Interviewer: The target is a bacterial MoaD/ThiS family protein, and the binder is an antibody Fv, written H: for the heavy chain and L: for the light chain, with residues numbered sequentially along each chain.
Target sequence: MNLTVFYFGLLAERRGLSEERLTTSATTPAALYAELDARHGLGLATSDFRAAVNDEFVAWDHPLSENDSVALLPPMSGG
Starting design, the first reference: VH: QVQLVQSGGGVVQPGRSLKLSCLASGYKLSPYFMNWVKQRPGRGLEWIGRILSLIDLVHYNQDFKDRFTISRDKSKNTLYLQMNSLRPEDTAVYYCARGNETYISDWGQGTLVTVSS VL: DIQMTQSPSTLSASVGDRVTITCKASENINKYLSWYQQKPGKAPKLLIYGASNLQTGVPSRFSGSGSGTDFTLTISSLQPDDFATYYCGQTYSLPFTFGQGTKVEVK

The predicted pose of the binder on its target:
Amino acid sequence: MNLTVFYFGLLAERRGLSEERLTTSATTPAALYAELDARHGLGLATSDFRAAVNDEFVAWDHPLSENDSVALLPPMSGG
Amino acid sequence: QVQLVQSGGGVVQPGRSLKLSCLASGYKLSPYFMNWVKQRPGRGLEWIGRILSLIDLVHYNQDFKDRFTISRDKSKNTLYLQMNSLRPEDTAVYYCARGNETYISDWGQGTLVTVSS
Amino acid sequence: DIQMTQSPSTLSASVGDRVTITCKASENINKYLSWYQQKPGKAPKLLIYGASNLQTGVPSRFSGSGSGTDFTLTISSLQPDDFATYYCGQTYSLPFTFGQGTKVEVK
Repeated sequence: MNLTVFYFGLLAERRGLSEERLTTSATTPAALYAELDARHGLGLATSDFRAAVNDEFVAWDHPLSENDSVALLPPMSGG
Repeated sequence: QVQLVQSGGGVVQPGRSLKLSCLASGYKLSPYFMNWVKQRPGRGLEWIGRILSLIDLVHYNQDFKDRFTISRDKSKNTLYLQMNSLRPEDTAVYYCARGNETYISDWGQGTLVTVSS
Repeated sequence: DIQMTQSPSTLSASVGDRVTITCKASENINKYLSWYQQKPGKAPKLLIYGASNLQTGVPSRFSGSGSGTDFTLTISSLQPDDFATYYCGQTYSLPFTFGQGTKVEVK
């Protein structure tokens, strides 16, 4: 499955980039983030930020589709 | 192909308001930061602020945030700059520009605003 | 705010010349530096991002180098299309700031 991932805030800092296209076997944002965290040492729990898929906030178990855009976003009340 | 088409400029008297528009085509605004940048005649570029459309997150240069408001209409894929209490020093070309968190990549054609008494 | 200072302000050159423009940040901005080209009546065009990454569609005669506070844009062999004003801009911290510009004009 090919996806585009957007990183914001601390996640962009830790990943070292803000946008990438990647290939994954993950089918949910939770599985995708676990893979990216393991690979890049992102270090945040999913309770600390939100996922959006194709412009819509989603649950972490939301099904992903080919060519989805996945955004990993800071908390709404961040400072 | 990314295109940003700007409109809404013109000549306006001091103290008045003006709303600039920036229509995005070839992509959705939501996953990108959209920026506004000012360029006065004979001067360099000055960043006004940006919006991340997905979460309505706006960052302002403090020099502008008391009079300028950045907003968007997701259904029209359009970015706005509301400029209030306009002054002669606001006479400039205003650019909208697409970016990610770390750089600005694509610029609209610019909109001239002239504030004269 | 991070101040960006370009040198020189104006540069006269001939087709075929090697052109070097420098940009200095008032504090460390890592590699969060971009270079833009602007012609009269036109919008800025991104040339280089992340200090040294060439934007798609930009000719390979353009290159960028540097990190921290000192950055350089180089045009290896100036072409007629390259007479323009060049700006650097930092995106390390808000507010984003730009250098004052370097006008490259025909000798």
Structures here are computed, and the binding outcomes are labels derived from interface scores on those predicted structures, not measurements. The first design carries two mutations in the second heavy-chain loop, CDR-H2: H:leucine 52 to alanine and H:leucine 54 to isoleucine. Claim: this variant and the reference are predicted to bind the target about equally. True or false?

Designer: False; the variant is predicted to bind worse, so the reference stays. In the reference, H:Leu52 lies against target Phe8, while H:Leu54 nestles among target Ala52, Asp55 and Leu73. The variant can't be placed on the target with confidence, so its new contacts are unknown. One plausible inference is that alanine offers Phe8 too little greasy surface, but the two mutations are not separated.

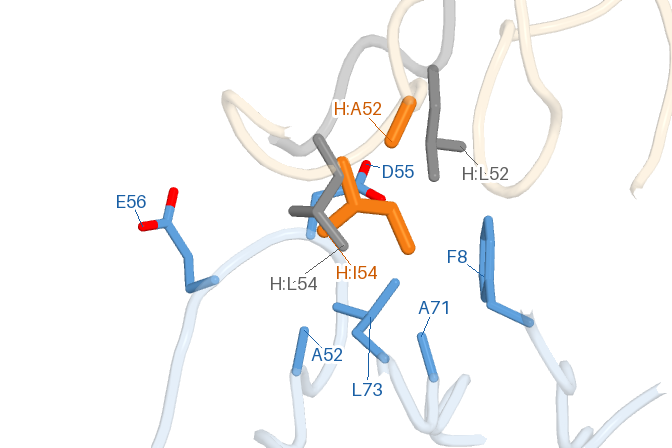
H:leucine 52 to alanine and H:leucine 54 to isoleucine near target Phe8, Ala52, Asp55 and Leu73, with old side chains gray, new ones orange and target residues blue. The close-ups each come from a single predicted structure, whose polar contacts are dashed; a bond that most other predictions lack is treated as absent in the text.

Interviewer: The next design pairs H:lysine 28 to tyrosine, in CDR-H1, with H:threonine 102 to asparagine, in CDR-H3. Would you be able to tell me whether this damages the interface between binder and target?

Designer: No, binding likely holds at about the same level, and the reference is kept. H:Tyr28 only grazes target Asp55, just as the lysine does. H:Asn102 gains a hydrogen bond to target Ser18, where threonine makes only slight contact. Meanwhile, the unmutated H:Ser30 loses its hydrogen bond to Asp55. The gain and the loss may offset each other, though that is an inference.

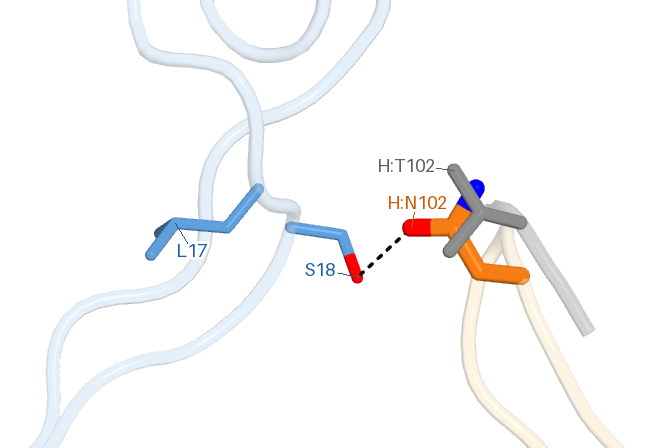
H:threonine 102 to asparagine beside target Leu17 and Ser18.

Interviewer: Now H:proline 31 to glutamate, in CDR-H1, together with H:leucine 52 to valine, in CDR-H2. For this variant, what is the direction of any change in predicted binding?

Designer: Downward: binding is predicted to deteriorate, and the reference stands. H:Pro31 rests on target Phe6 and H:Leu52 on target Phe8. Neither replacement has a position that can be trusted. I would infer that a charged glutamate is a poor partner for an aromatic ring and that valine, though still greasy, reaches less far than leucine. Which mutation matters more is open.

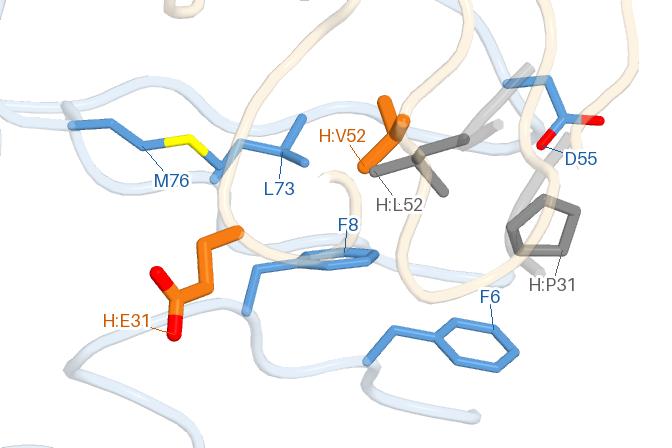
H:proline 31 to glutamate and H:leucine 52 to valine around target Phe6 and Phe8.

Interviewer: A single mutation next, in CDR-H1: H:serine 30 to glutamate. Would it tighten or loosen the grip on the target?

Designer: Loosen it, according to the prediction, so the reference is unchanged. H:Ser30 sits against target Asp55 and hydrogen-bonds to it. With glutamate there, no reliable arrangement emerges. The likely trouble is a bulkier, acidic side chain arriving where a small polar one fits beside an acid.

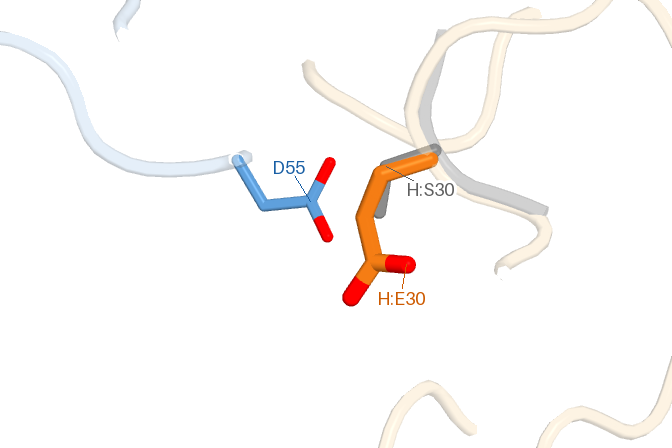
H:serine 30 to glutamate near target Asp55, with the variant laid onto the earlier design's pose.

Interviewer: The next design has H:lysine 28 to arginine, in CDR-H1, and H:asparagine 100 to arginine, in CDR-H3. Claim: it and the reference are predicted to bind about equally. True or false?

Designer: False; the variant is predicted to bind better, and it becomes the new reference. H:Lys28 only skims target Asp55, whereas H:Arg28 forms a salt bridge with it. H:Asn100 packs against target Ser18 and hydrogen-bonds to it; H:Arg100 keeps the packing, gives up that hydrogen bond and forms a salt bridge with target Glu19. Pairing positive side chains with two target acids is a reasonable explanation, but the mutations arrive together, so neither earns the credit alone.

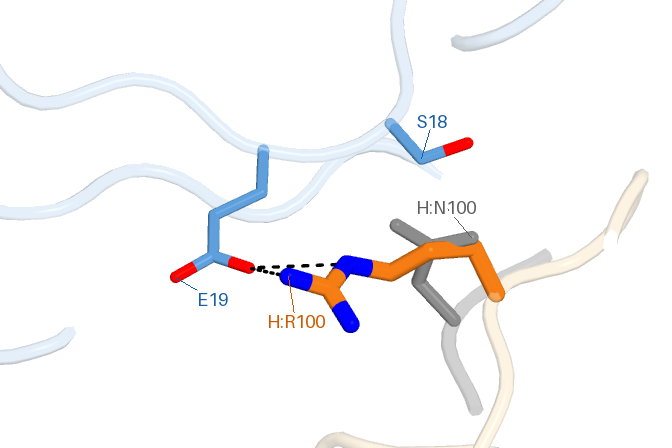
H:asparagine 100 to arginine beside target Ser18 and Glu19.

Interviewer: On that new reference, H:leucine 29 to methionine, also in CDR-H1. Would you be able to tell me whether it damages the interface?

Designer: No, it likely benefits binding, and the methionine is carried forward. The contacts don't explain why. Neither H:Leu29 nor H:Met29 touches the target steadily, and H:Ser30 next door even loses its hydrogen bond to target Asp55, keeping only its packing there.

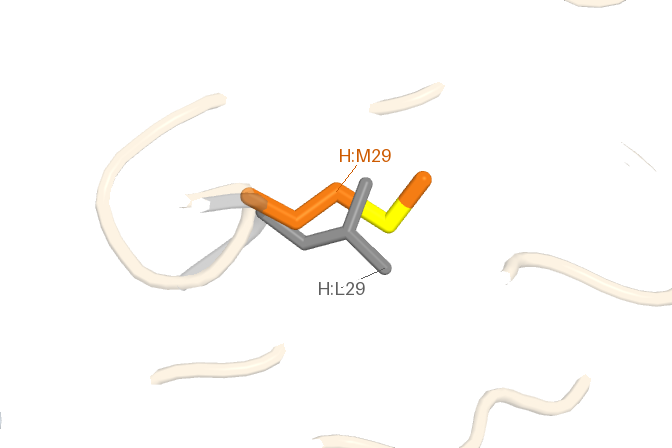
H:leucine 29 to methionine, with no target residue close enough to be drawn.

Interviewer: Back to CDR-H3, with H:threonine 102 to glutamine. In which direction does predicted binding move?

Designer: No directional change: binding is expected to stay about the same, so the reference remains. H:Thr102 has no steady contact in this reference. The longer H:Gln102 reaches target Ala12, Glu13, Gly16 and Leu17, but only lightly. Such faint contacts probably add little.

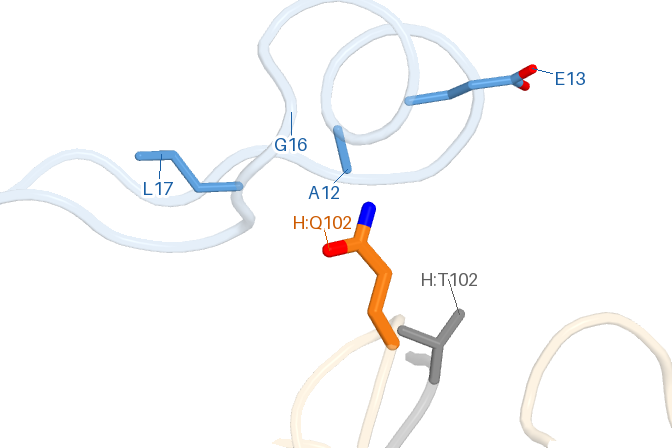
H:threonine 102 to glutamine near target Ala12, Glu13, Gly16 and Leu17.

Interviewer: H:serine 30 comes up again, this time to arginine. Would that tighten or loosen the grip on the target?

Designer: Loosen it, by a large predicted margin; the reference stays. H:Ser30 packs against target Asp55, and the arginine variant has no dependable pose. Opposite charges alone would suggest an attraction, so charge can't be the whole story. Since glutamate also fails here, the shared problem may be bulk at a spot that suits a small side chain.

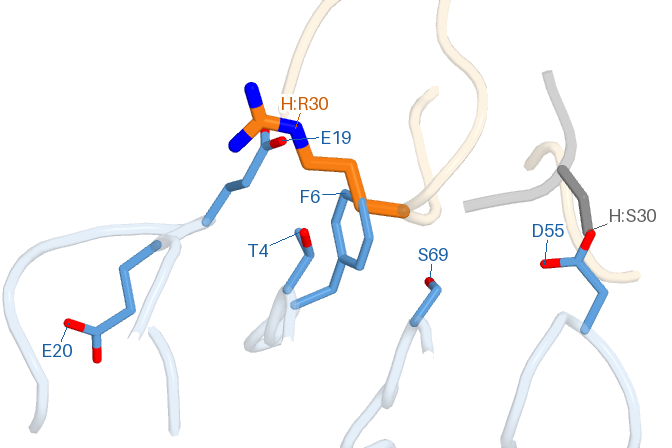
H:serine 30 to arginine near target Asp55, Phe6 and Glu19, with the variant laid onto the earlier design's pose.

Interviewer: The neighboring aromatic in CDR-H1 changes next: H:tyrosine 32 to histidine. Claim: this variant and the reference are predicted to bind about equally. True or false?

Designer: False; the variant is predicted to bind far worse, and the reference holds. H:Tyr32 packs on target Phe6 and Glu19 and also hydrogen-bonds to Glu19. H:His32 keeps only the Phe6 contact. H:Ser30 regains a hydrogen bond to Asp55, which evidently does not make up for it in the prediction. The lost Glu19 contacts are the likeliest reason.

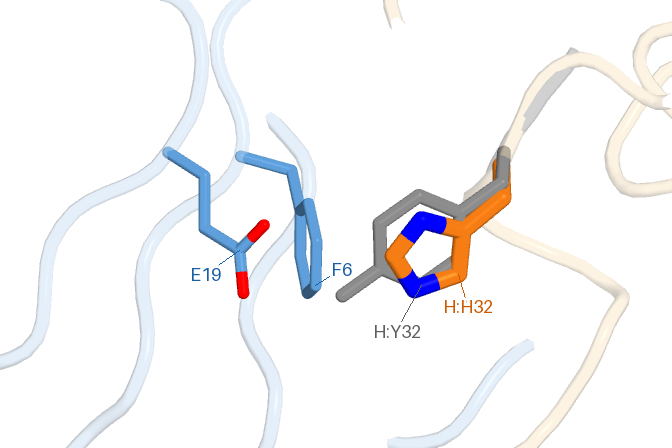
H:tyrosine 32 to histidine between target Phe6 and Glu19.

Interviewer: Same loop, two mutations: H:tyrosine 32 to phenylalanine and H:phenylalanine 33 to leucine. Would you be able to tell me whether this damages the interface?

Designer: Yes, binding likely suffers, and heavily, so the reference is retained. H:Phe32 still packs on target Phe6 but loses both the packing and the hydrogen bond to Glu19. H:Phe33 only brushes target Met76, and H:Leu33 has no steady contact at all. Phenylalanine lacks tyrosine's hydroxyl, so the missing polar link to Glu19 is a sensible suspect, though the change at 33 may contribute.

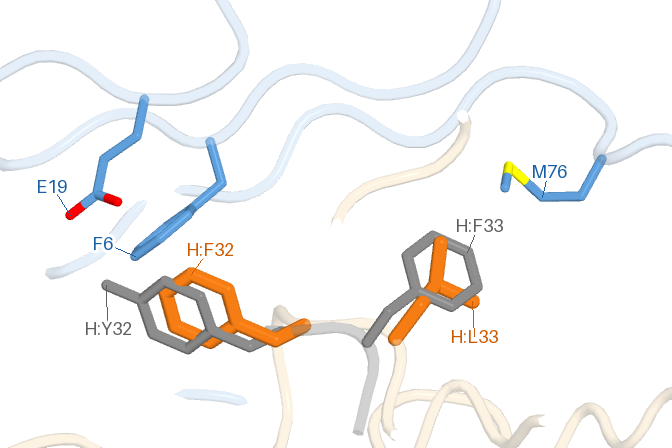
H:tyrosine 32 to phenylalanine and H:phenylalanine 33 to leucine near target Phe6, Glu19 and Met76.

Interviewer: In CDR-H2, H:leucine 54 to glycine and H:leucine 57 to isoleucine. What is the direction of any predicted change?

Designer: Downward: binding is predicted to deteriorate sharply, and the reference survives. H:Leu54 packs on target Ala52, Asp55 and Leu73, while H:Leu57 packs on target Met76. The model gives no trustworthy position for either replacement. Glycine has no side chain to fill the space leucine occupies, which probably hurts; the isoleucine's share is unknown.

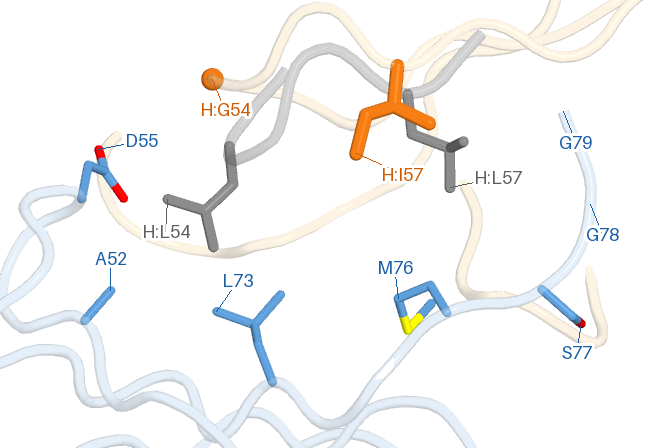
H:leucine 54 to glycine and H:leucine 57 to isoleucine near target Ala52, Asp55, Leu73 and Met76, with the variant laid onto the earlier design's pose.

Interviewer: H:leucine 54 to glycine returns, now alongside H:proline 31 to glutamate. Would this pair tighten or loosen the grip?

Designer: Loosen it, with another large predicted drop, leaving the reference in place. At stake are the packing of H:Pro31 on target Phe6 and that of H:Leu54 on Ala52, Asp55 and Leu73. Again the variant can't be docked with confidence. Both changes replace a nonpolar side chain with something unsuited to a greasy contact, one charged and one absent, but their effects can't be told apart.

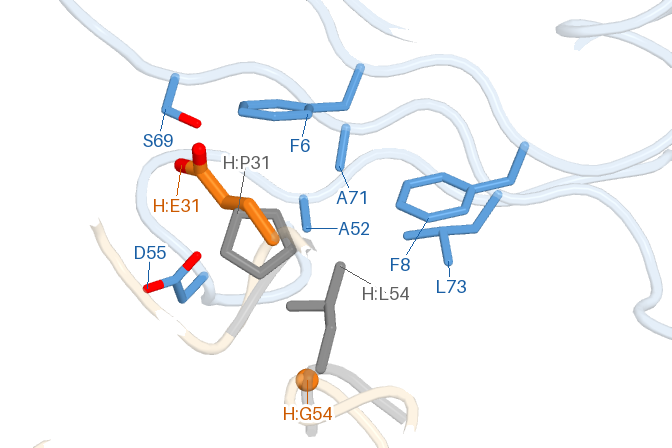
H:proline 31 to glutamate and H:leucine 54 to glycine near target Phe6, Ala52, Asp55 and Leu73, with the variant laid onto the earlier design's pose.

Interviewer: Next, H:proline 31 to leucine in CDR-H1 with H:arginine 100 to serine in CDR-H3. Claim: the variant and the reference are predicted to bind about equally. True or false?

Designer: False; the variant is predicted to bind far worse, and the reference is kept. H:Leu31 still packs on target Phe6. H:Ser100, however, merely skims target Ser18 and drops the salt bridge to Glu19. H:Ser30 gains a hydrogen bond to Asp55, without rescuing the design. Losing the charge pair is the more visible damage, but the leucine can't be cleared.

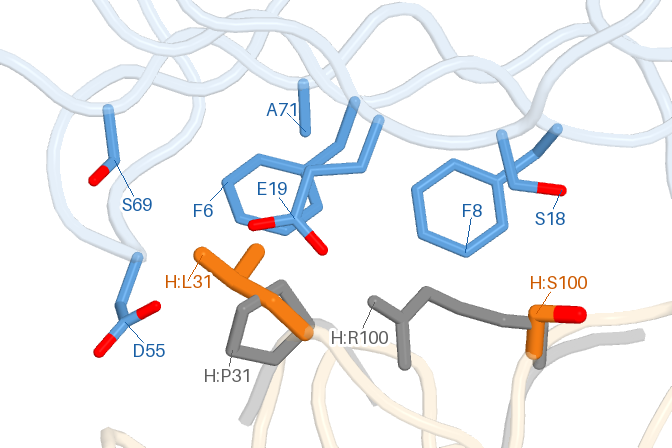
H:proline 31 to leucine and H:arginine 100 to serine near target Phe6, Ser18 and Glu19.

Interviewer: A single mutation in CDR-H2: H:histidine 59 to phenylalanine. Would you be able to tell me whether it damages the interface?

Designer: Yes, binding likely suffers, so the reference doesn't change. H:His59 packs on target Gly78 and Gly79, and its side chain hydrogen-bonds to the backbone of Gly79. H:Phe59 has no steady contact with the target. Its side chain can't form hydrogen bonds, which fits the loss.

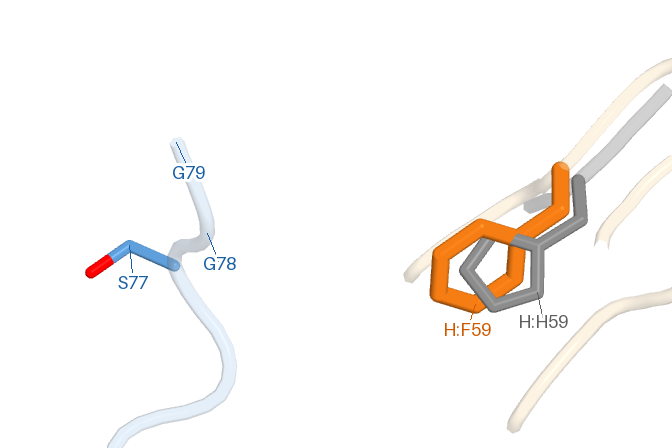
H:histidine 59 to phenylalanine near target Ser77, Gly78 and Gly79.

Interviewer: Now one mutation on each chain: H:valine 58 to isoleucine, in CDR-H2, and L:asparagine 30 to glycine, in CDR-L1. In which direction does predicted binding move?

Designer: Upward: binding is predicted to improve, and both mutations enter the reference. The contacts offer no explanation. H:Val58 just grazes target Gly79 and H:Ile58 has no steady contact, while position 30 of the light chain touches nothing on the target before or after. Nor can the gain be assigned to one of the two.

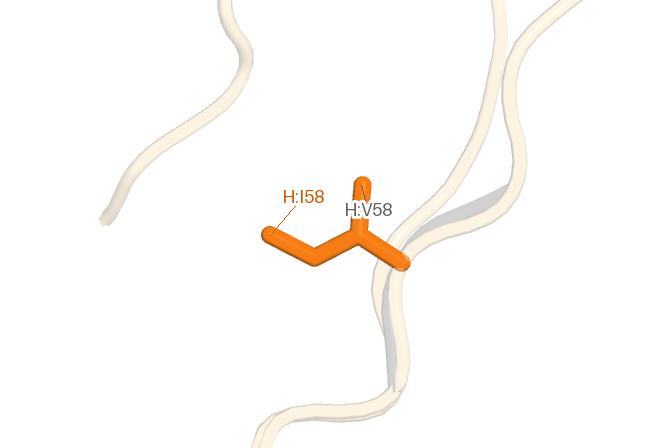
H:valine 58 to isoleucine, with no target residue close enough to be drawn.

Interviewer: Which design is the best overall, and what holds it together?

Designer: This last one. It carries H:Arg28, H:Met29, H:Ile58, H:Arg100 and L:Gly30, and it is predicted to bind far better than the starting design. Its modelled interface, held with moderate confidence, is all heavy chain. H:Arg28 pairs with target Asp55 and hydrogen-bonds to Ser69; H:Arg100 pairs with Glu19.
Final design: VH: QVQLVQSGGGVVQPGRSLKLSCLASGYRMSPYFMNWVKQRPGRGLEWIGRILSLIDLIHYNQDFKDRFTISRDKSKNTLYLQMNSLRPEDTAVYYCARGRETYISDWGQGTLVTVSS VL: DIQMTQSPSTLSASVGDRVTITCKASENIGKYLSWYQQKPGKAPKLLIYGASNLQTGVPSRFSGSGSGTDFTLTISSLQPDDFATYYCGQTYSLPFTFGQGTKVEVK

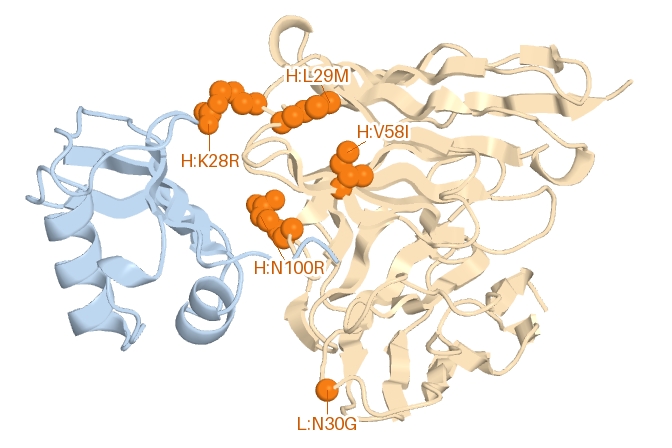
The whole final complex, with the target pale blue, the binder pale orange and the side chains that differ from the start shown as orange spheres.

Interviewer: What does this target want from a binder?

Designer: The predictions favor greasy contacts flanked by well-placed polar and charged ones. H:Pro31 covers target Phe6, H:Leu52 covers Phe8, and H:Leu54, H:Ile55 and H:Leu57 cover the patch around Phe57, Leu73 and Met76. Every design that alters 31, 52, 54 or 57 is predicted to lose, though always with a second mutation present, so keeping those nonpolar residues is the cautious choice.

Around that patch, the predictions favor arginine at H:28 and H:100, facing Asp55 and Glu19, though the two were introduced together. H:32 wants tyrosine, which offers both an aromatic ring and a hydrogen bond to Glu19; histidine alone costs a lot. H:59 wants a side chain that can hydrogen-bond to the target's glycine-rich tail, as histidine does and phenylalanine can't. H:30 wants to stay a small serine, since glutamate and arginine each fail there alone.

H:102 looks tolerant: glutamine alone changes little. Methionine at H:29 helps by itself for reasons the contacts don't show, and the same puzzle surrounds the H:58 and L:30 pair. What to avoid, on these predictions, is bulk at H:30, charge against Phe6, and trimming the leucines that fill the greasy patch.